Scientist: The target is the STAS/SEC14 domain-containing protein from Cytophagales.

Target sequence: METHKIVTKKGMIYYEESLNALVALWNDRFMLQGEYRETMEQVLELMKSTGASSFITDVRTSKVLSRDQQEYQINEMFPKFIRAGLKRSAYVVPKDVFVQSAIGRAEQELRKYVDVQKFKDLESAKDWVREESIRETQEANNKPEGTDTE

Starting minibinder: MTLRQVYQQALERARNDAERAALREGFKYQAEQIGPGMPIDEAADLELSPALVAKIQAFFQQILEDVRDN

Predicted complex (target, then binder):
């Protein structure tokens, strides 16, 4: 039984333990609103059960989300993920989107609460998540040894 | 040909209310792609290139196939 993976006709989400991250790979098939909501609730449960603090989303083949899906993201999905411990979100985007300075409306809203970055490929996104995880571990090791703080 | 015309043709192939609802979601999505920020009815009535028409016809067919496989 695969305990840390969600596989659908529209994509795959898996837990990458070495990164403490969920990785979502979407294909170009259209996803109905109810289908999207159900999938994201499963992803939320996976985040809670694994303790993942990072989310990597590959949207290079995806089309622009509908307004209804964006509203769901902003008003329901993102708050739940933030409360579950999300600290950073990496988006793997097409090259033409990558060279633009703008990010999507929902991603702009998420950036108010967590670290959000764009990447041109999956390995760059994973490198970023890995670097942040290493930095967090190093900071934890430096502080718990009796250093007095404020 | 317009998005509304392609959509209406797809509706003629739908077998039940679930398929019609899925096509309606696809219609709204395509209207948003064709005319971002434009009222849906205006976007739906724009004349489309033959290549885009063919792509949208395939898009609706895939929606019907996906619903039928579940």
């Amino acid at each position: 039984m695969e305990t840390h993976k969600i596989v659908t006709k529209k994509g795959m989400i898996y837990y990458e333990e070495s990164l403490n991250a969920l990785v979502a790979l979407w294909n170009d098939r259209f996803m109905l609103q109810g289908e999207y909501r159900e999938t994201m609730e499963q992803v939320l449960e996976l985040m809670k059960s694994t303790g993942a603090s990072s989310f990597i989303t590959d949207v290079r083949t995806s089309k622009v989300l509908s307004r209804d899906q964006q509203e769901y993201q902003i008003n329901e999905m993102f708050p739940k993920f933030i409360r579950a411990g999300l600290k950073r979100s990496a988006y793997v985007v097409p090259k033409d989107v990558f060279v633009q300075s703008a990010i999507g409306r929902a991603e702009q809203e998420l950036r108010k609460y967590v670290d959000v970055q764009k990447f041109k490929d999956l390995e760059s996104a994973k490198d970023w998540v890995r670097e942040e995880s290493i930095r967090e571990t190093q900071e934890a090791n430096n502080k718990p040894e009796g250093t007095d703080t404020e | 040909m317009t998005l509304r015309q392609v959509y209406q043709q797809a509706l003629e192939r739908a077998r039940n209310d679930a398929e019609r609802a899925a096509l309606r979601e696809g219609f709204k999505y395509q209207a948003e792609q064709i005319g971002p920020g434009m009222p849906i009815d205006e976007a739906a009535d724009l004349e489309l290139s033959p290549a885009l028409v063919a792509k949208i016809q395939a898009f609706f067919q895939q929606i019907l196939e996906d619903v039928r496989d579940n």

Colleague: Every structure and outcome here is a computed prediction, with no lab measurement behind it.

Scientist: The first step is N70Q, at the binder's tip, where the asparagine grazes target K9. What happens?

Colleague: Predicted binding is essentially unchanged, so the starting design remains the parent, the best design so far. The glutamine brushes target E35 instead, and binder Q33 loses a hydrogen bond to the backbone of target V64. Neither seems to matter much.

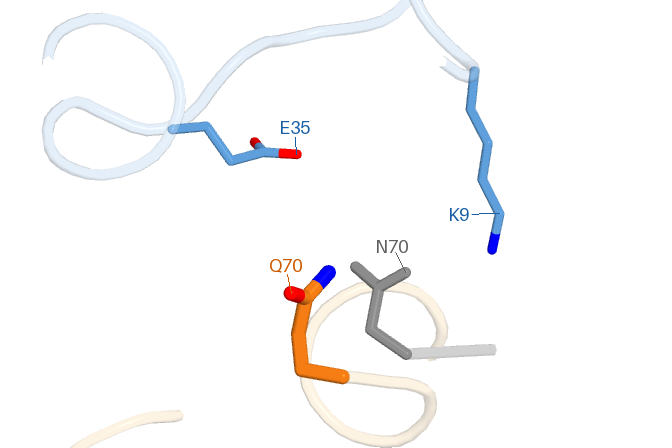
N70Q near target K9 and E35, with the old side chain gray, the new one orange and target residues blue. Only one of the repeated predictions is pictured each time, with dashes for its possible hydrogen bonds; the text goes by what most predictions agree on, which may be fewer bonds.

Scientist: What about E25D with E32A, in helix 2? E25 rests against target F30 and L32 and hydrogen-bonds to the backbone of target Q33. E32 touches target S66 and bonds to the backbone of target R67.

Colleague: The pair scores far below the parent, with no reliable placement on the target. Aspartate has less reach and alanine cannot make a side-chain hydrogen bond, so either could be responsible.

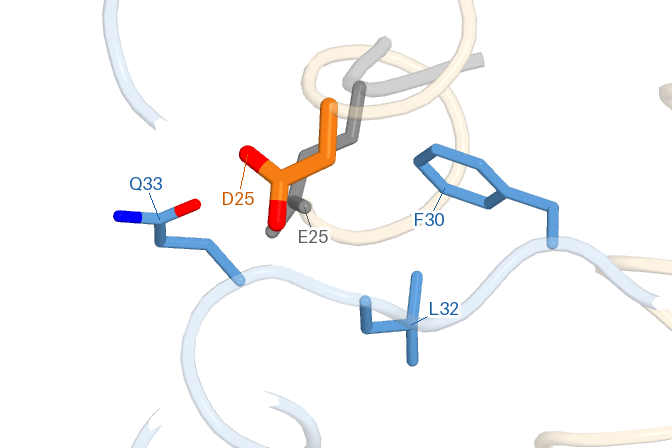
E25D beside target F30, L32 and Q33.

Scientist: And F59L with D66Q, in helix 4? F59 lies against target F30, and D66 forms salt bridges with target K10 and R29.

Colleague: Predicted binding is weaker, and the binding geometry becomes uncertain. Removing a negative charge between two positive side chains is a plausible cause, though the smaller leucine could contribute.

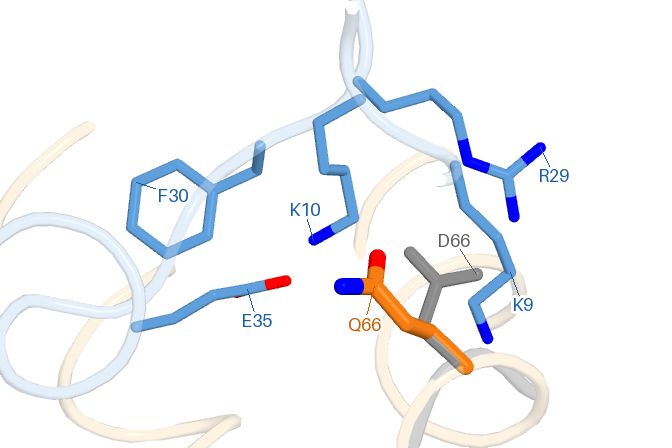
D66Q overlaid on the parent's pose, with target K9, K10, R29, F30 and E35.

Scientist: Suppose the same aspartate changes through D66I, together with K28E, whose lysine only skims target D68?

Colleague: Predicted binding is greatly reduced, and no dependable complex emerges. Isoleucine cannot form salt bridges, and the new glutamate may repel target D68. Their effects can't be separated.

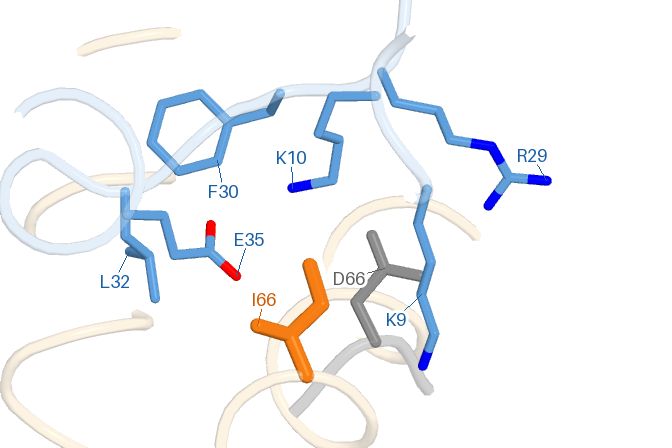
D66I among target K9, K10, R29, F30, L32 and E35.

Scientist: Next come Q5E in helix 1 and V67E in helix 4. Neither original residue has a lasting contact with the target.

Colleague: This variant scores far above the parent and takes its place. Binder E5 stays out of contact, while E67 just reaches target L32. Binder F59 gains packing against target K63, binder E32 leaves target S66, and binder Q33 loses its bond to target V64. Those shifts hardly explain so large a gain. Extra negative charge may suit this lysine- and arginine-rich site, but neither substitution can be credited alone.

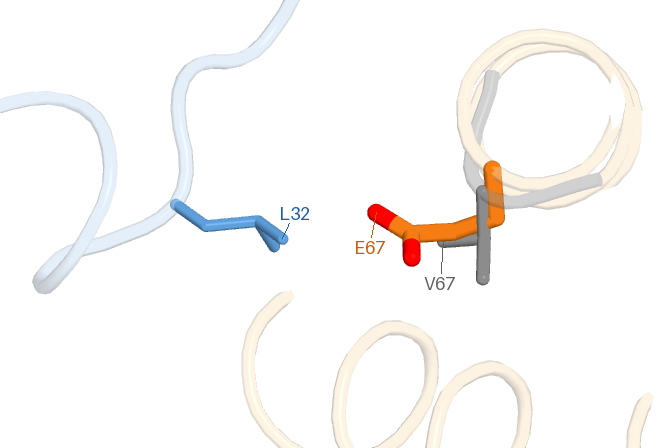
V67E next to target L32.

Scientist: How does E12A do? That helix 1 glutamate makes no consistent target contact.

Colleague: It scores level with the parent and isn't kept. Alanine makes none either, so if charge helps, it apparently doesn't help at every position.

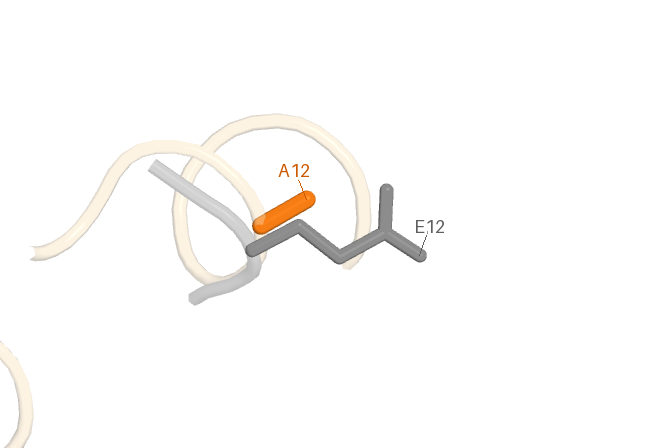
E12A, with no target residue close enough to draw.

Scientist: Then E25I with D66R? E25 still meets target F30, L32 and Q33. D66 now adds packing on target K10 and a backbone hydrogen bond with target K9 to its salt bridges.

Colleague: Predicted binding is much weaker, with no trustworthy pose. Arginine would put positive charge among positive residues, and isoleucine would give up a hydrogen bond. Either or both could explain it.

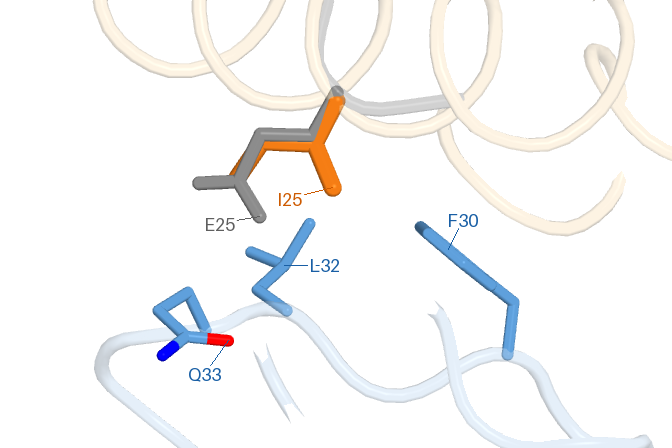
E25I overlaid on the parent's pose, with target F30, L32 and Q33.

Scientist: The binder's own Q33, in helix 2, only grazes target V64. What does Q33R do?

Colleague: It scores below the parent. Arginine makes the same slight contact, so packing offers no explanation. Its positive charge may be unwelcome near target K63 and R67.

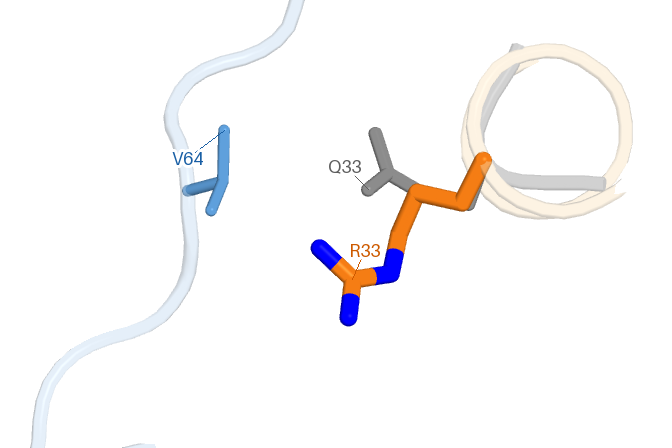
Binder Q33R beside target V64.

Scientist: And F27H, in the same helix, where phenylalanine has no regular target partner?

Colleague: Predicted binding is improved, and this becomes the parent, keeping Q5E and V67E. Histidine has no partner either. The more polar ring might affect how the binder's helices sit, but the contacts don't reveal a cause.

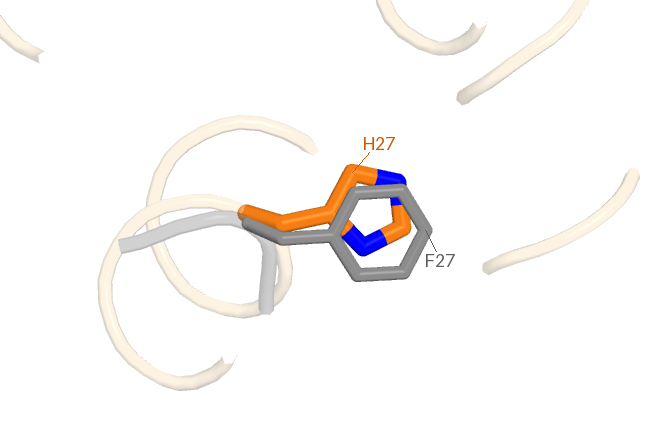
F27H, with no target residue near enough to show.

Scientist: What if E25A comes alone, changing the glutamate that meets target F30, L32 and Q33?

Colleague: Predicted binding is reduced. Alanine still touches target F30 but loses L32 and the hydrogen bond, and binder Y29 slips off target K63. Glutamate seems to do two jobs, packing with its carbon chain and accepting a hydrogen bond at its tip.

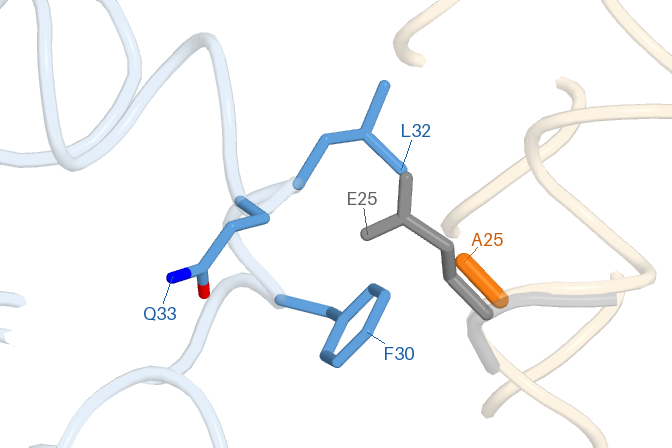
E25A with target F30, L32 and Q33.

Scientist: One helical turn along is Y29L. The tyrosine contacts target F30, K63 and S66 and hydrogen-bonds to the backbone of target V64.

Colleague: That falls far below the parent. Leucine keeps target F30 and S66 but loses K63 and the hydrogen bond. Binder F59 also leaves target K63, although binder Q33 settles against target V64. The site probably needs tyrosine's broad ring, its hydroxyl, or both.

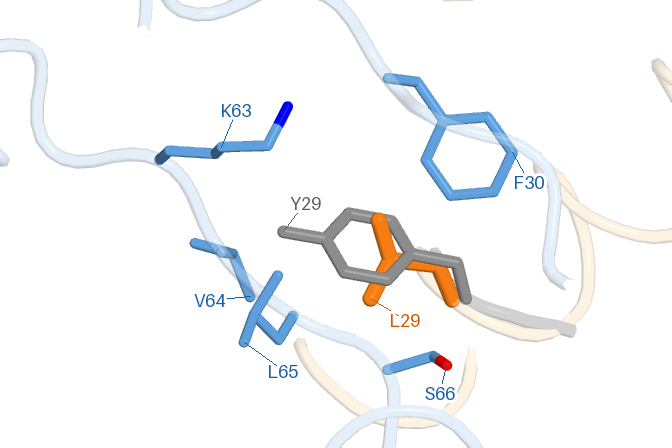
Y29L among target F30, K63, V64, L65 and S66.

Scientist: How about shortening two side chains with E32D and Q62N? E32 bonds to the backbone of target R67, and Q62, in helix 4, brushes target R29.

Colleague: Predicted binding is weaker. Binder D32 swaps the backbone bond for a salt bridge with target R67, while N62 still brushes target R29. The backbone bond may be worth more than the new charge pair, though Q62N could share the blame.

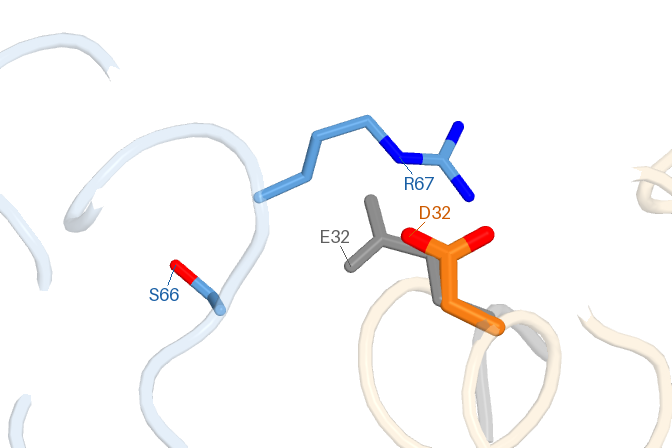
E32D near target S66 and R67.

Scientist: Take E25V, a small hydrophobic residue replacing the glutamate against target F30, L32 and Q33.

Colleague: It scores far below the parent, and its position on the target is unresolved. Valine cannot make glutamate's hydrogen bond. Its branched shape also suits a helix poorly, which might explain why it fares worse than alanine.

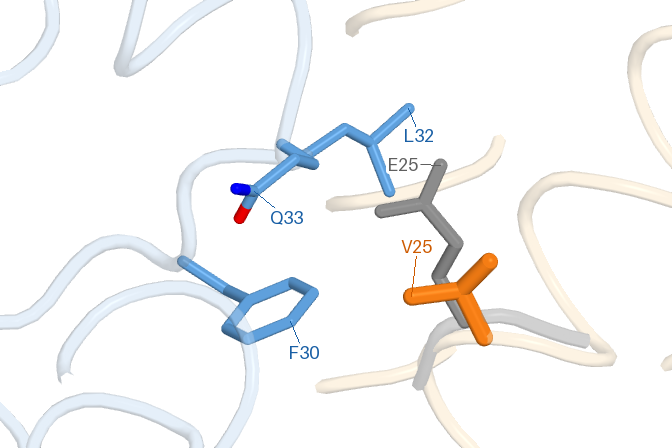
E25V beside target F30, L32 and Q33.

Scientist: What happens when Y29L is paired with F59W? Both original rings touch target F30 and K63, and the tyrosine also reaches S66 and V64.

Colleague: Predicted binding is sharply reduced, with no convincing arrangement of the complex. Y29L is already very costly alone, so this shows only that tryptophan doesn't rescue it.

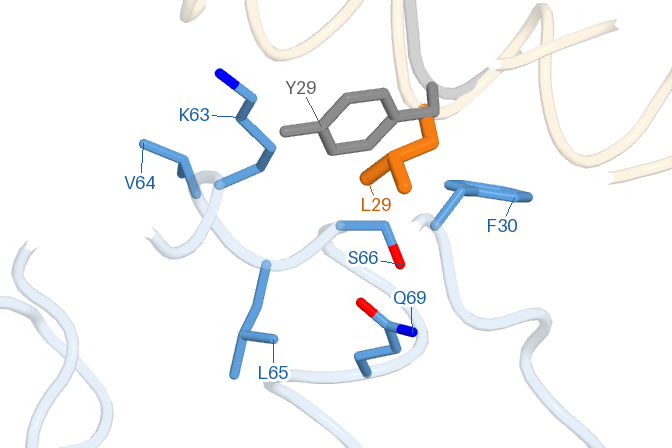
Y29L with target F30, K63, V64, L65, S66 and Q69.

Scientist: And E25D by itself? It keeps the charge of the residue meeting target F30, L32 and Q33.

Colleague: Predicted binding is much weaker. Aspartate retains target F30 and the hydrogen bond to target Q33 but misses L32, so charge and that bond evidently aren't enough. Alanine misses L32 too, at less cost. Aspartate may additionally strain the helix or hold its charge too close to target F30.

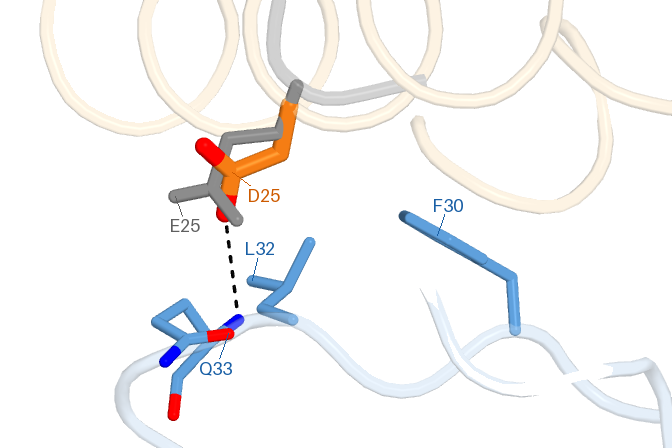
E25D against target F30, L32 and Q33.

Scientist: Consider A22W with I63T. A22, in helix 2, sits against target L32, and I63, in helix 4, against target F30.

Colleague: Together they score far below the parent and leave the pose in doubt. Tryptophan may crowd a snug spot, and threonine offers less hydrophobic surface, but neither is tested alone.

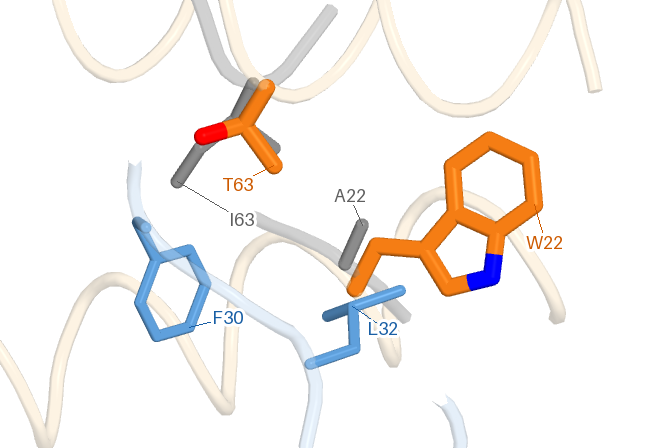
A22W and I63T with target F30 and L32.

Scientist: What about D69Y? In the parent, this helix 4 aspartate forms a salt bridge with target K9.

Colleague: Predicted binding drops steeply, and no reliable pose remains. Tyrosine removes the charge and adds bulk, so that bridge probably matters despite lying near the binder's end.

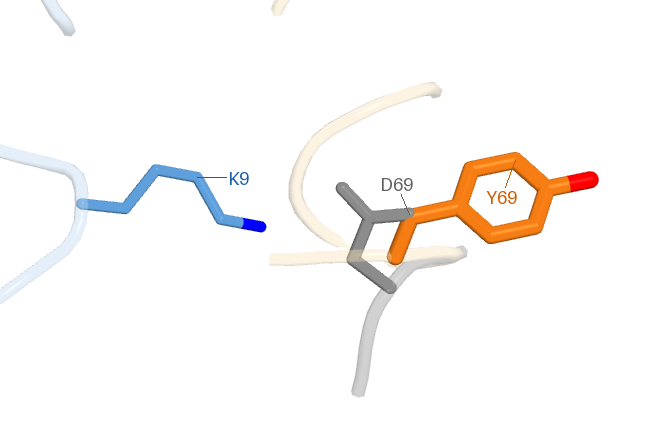
D69Y overlaid on the parent's pose, beside target K9.

Scientist: And F59L alone, replacing the ring against target F30 and K63?

Colleague: Predicted binding is about the same, so the parent stays. Leucine keeps both contacts. Binder Y29 loses target K63, while binder Q62 gains packing on target R29 and F30 and a hydrogen bond to that phenylalanine's backbone. A ring seems optional here. This points toward D66Q as the problem in the earlier pairing, although the parent was different then.

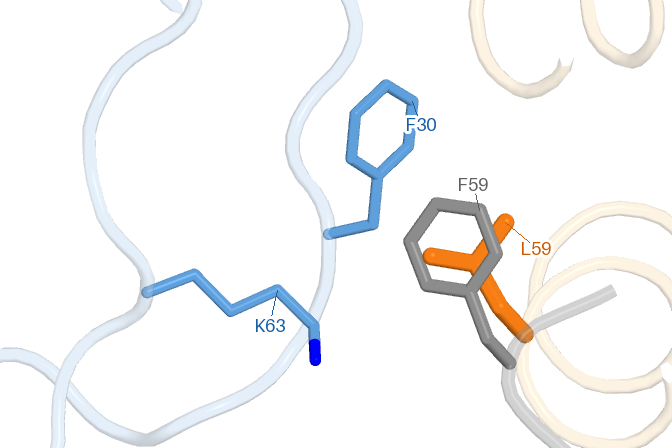
F59L against target F30 and K63.

Scientist: Which design comes out best overall?

Colleague: The one carrying Q5E, F27H and V67E. It scores far above the start and has a confidently predicted interface.

Final sequence: MTLREVYQQALERARNDAERAALREGHKYQAEQIGPGMPIDEAADLELSPALVAKIQAFFQQILEDERDN

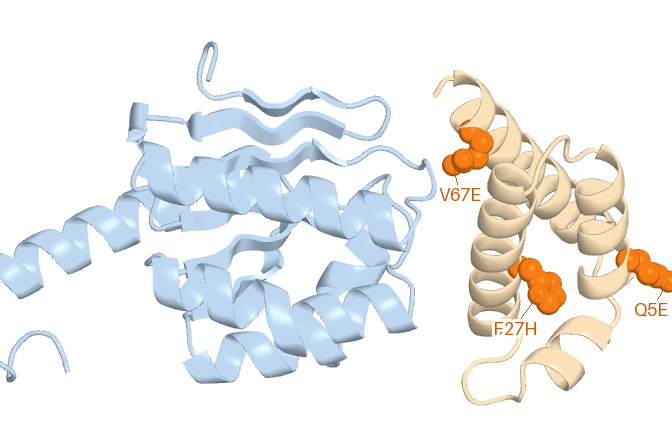
The final complex, with the target pale blue, the binder pale orange and side chains that differ from the start as orange spheres.

Scientist: So what does this target want from a binder?

Colleague: The predictions favor helices 2 and 4 gathering around the target loop bearing F30 and L32. Binder E25 and Y29 have the clearest support, each combining packing with a hydrogen bond to the target's backbone. Position 59 accepts phenylalanine or leucine. Small A22, hydrophobic I63 and the longer acid E32 look worth keeping, though they only change in pairs.

Around that core, the predictions favor binder D69 facing target K9 and, on evidence from paired substitutions, binder D66 facing target K10 and R29. Binder K28 also pairs with target D68. Keep E5, H27 and E67, even though their benefit appears indirect. Avoid shortening E25, putting leucine at 29 or arginine at 33, and removing the acids that face the target's positive patch.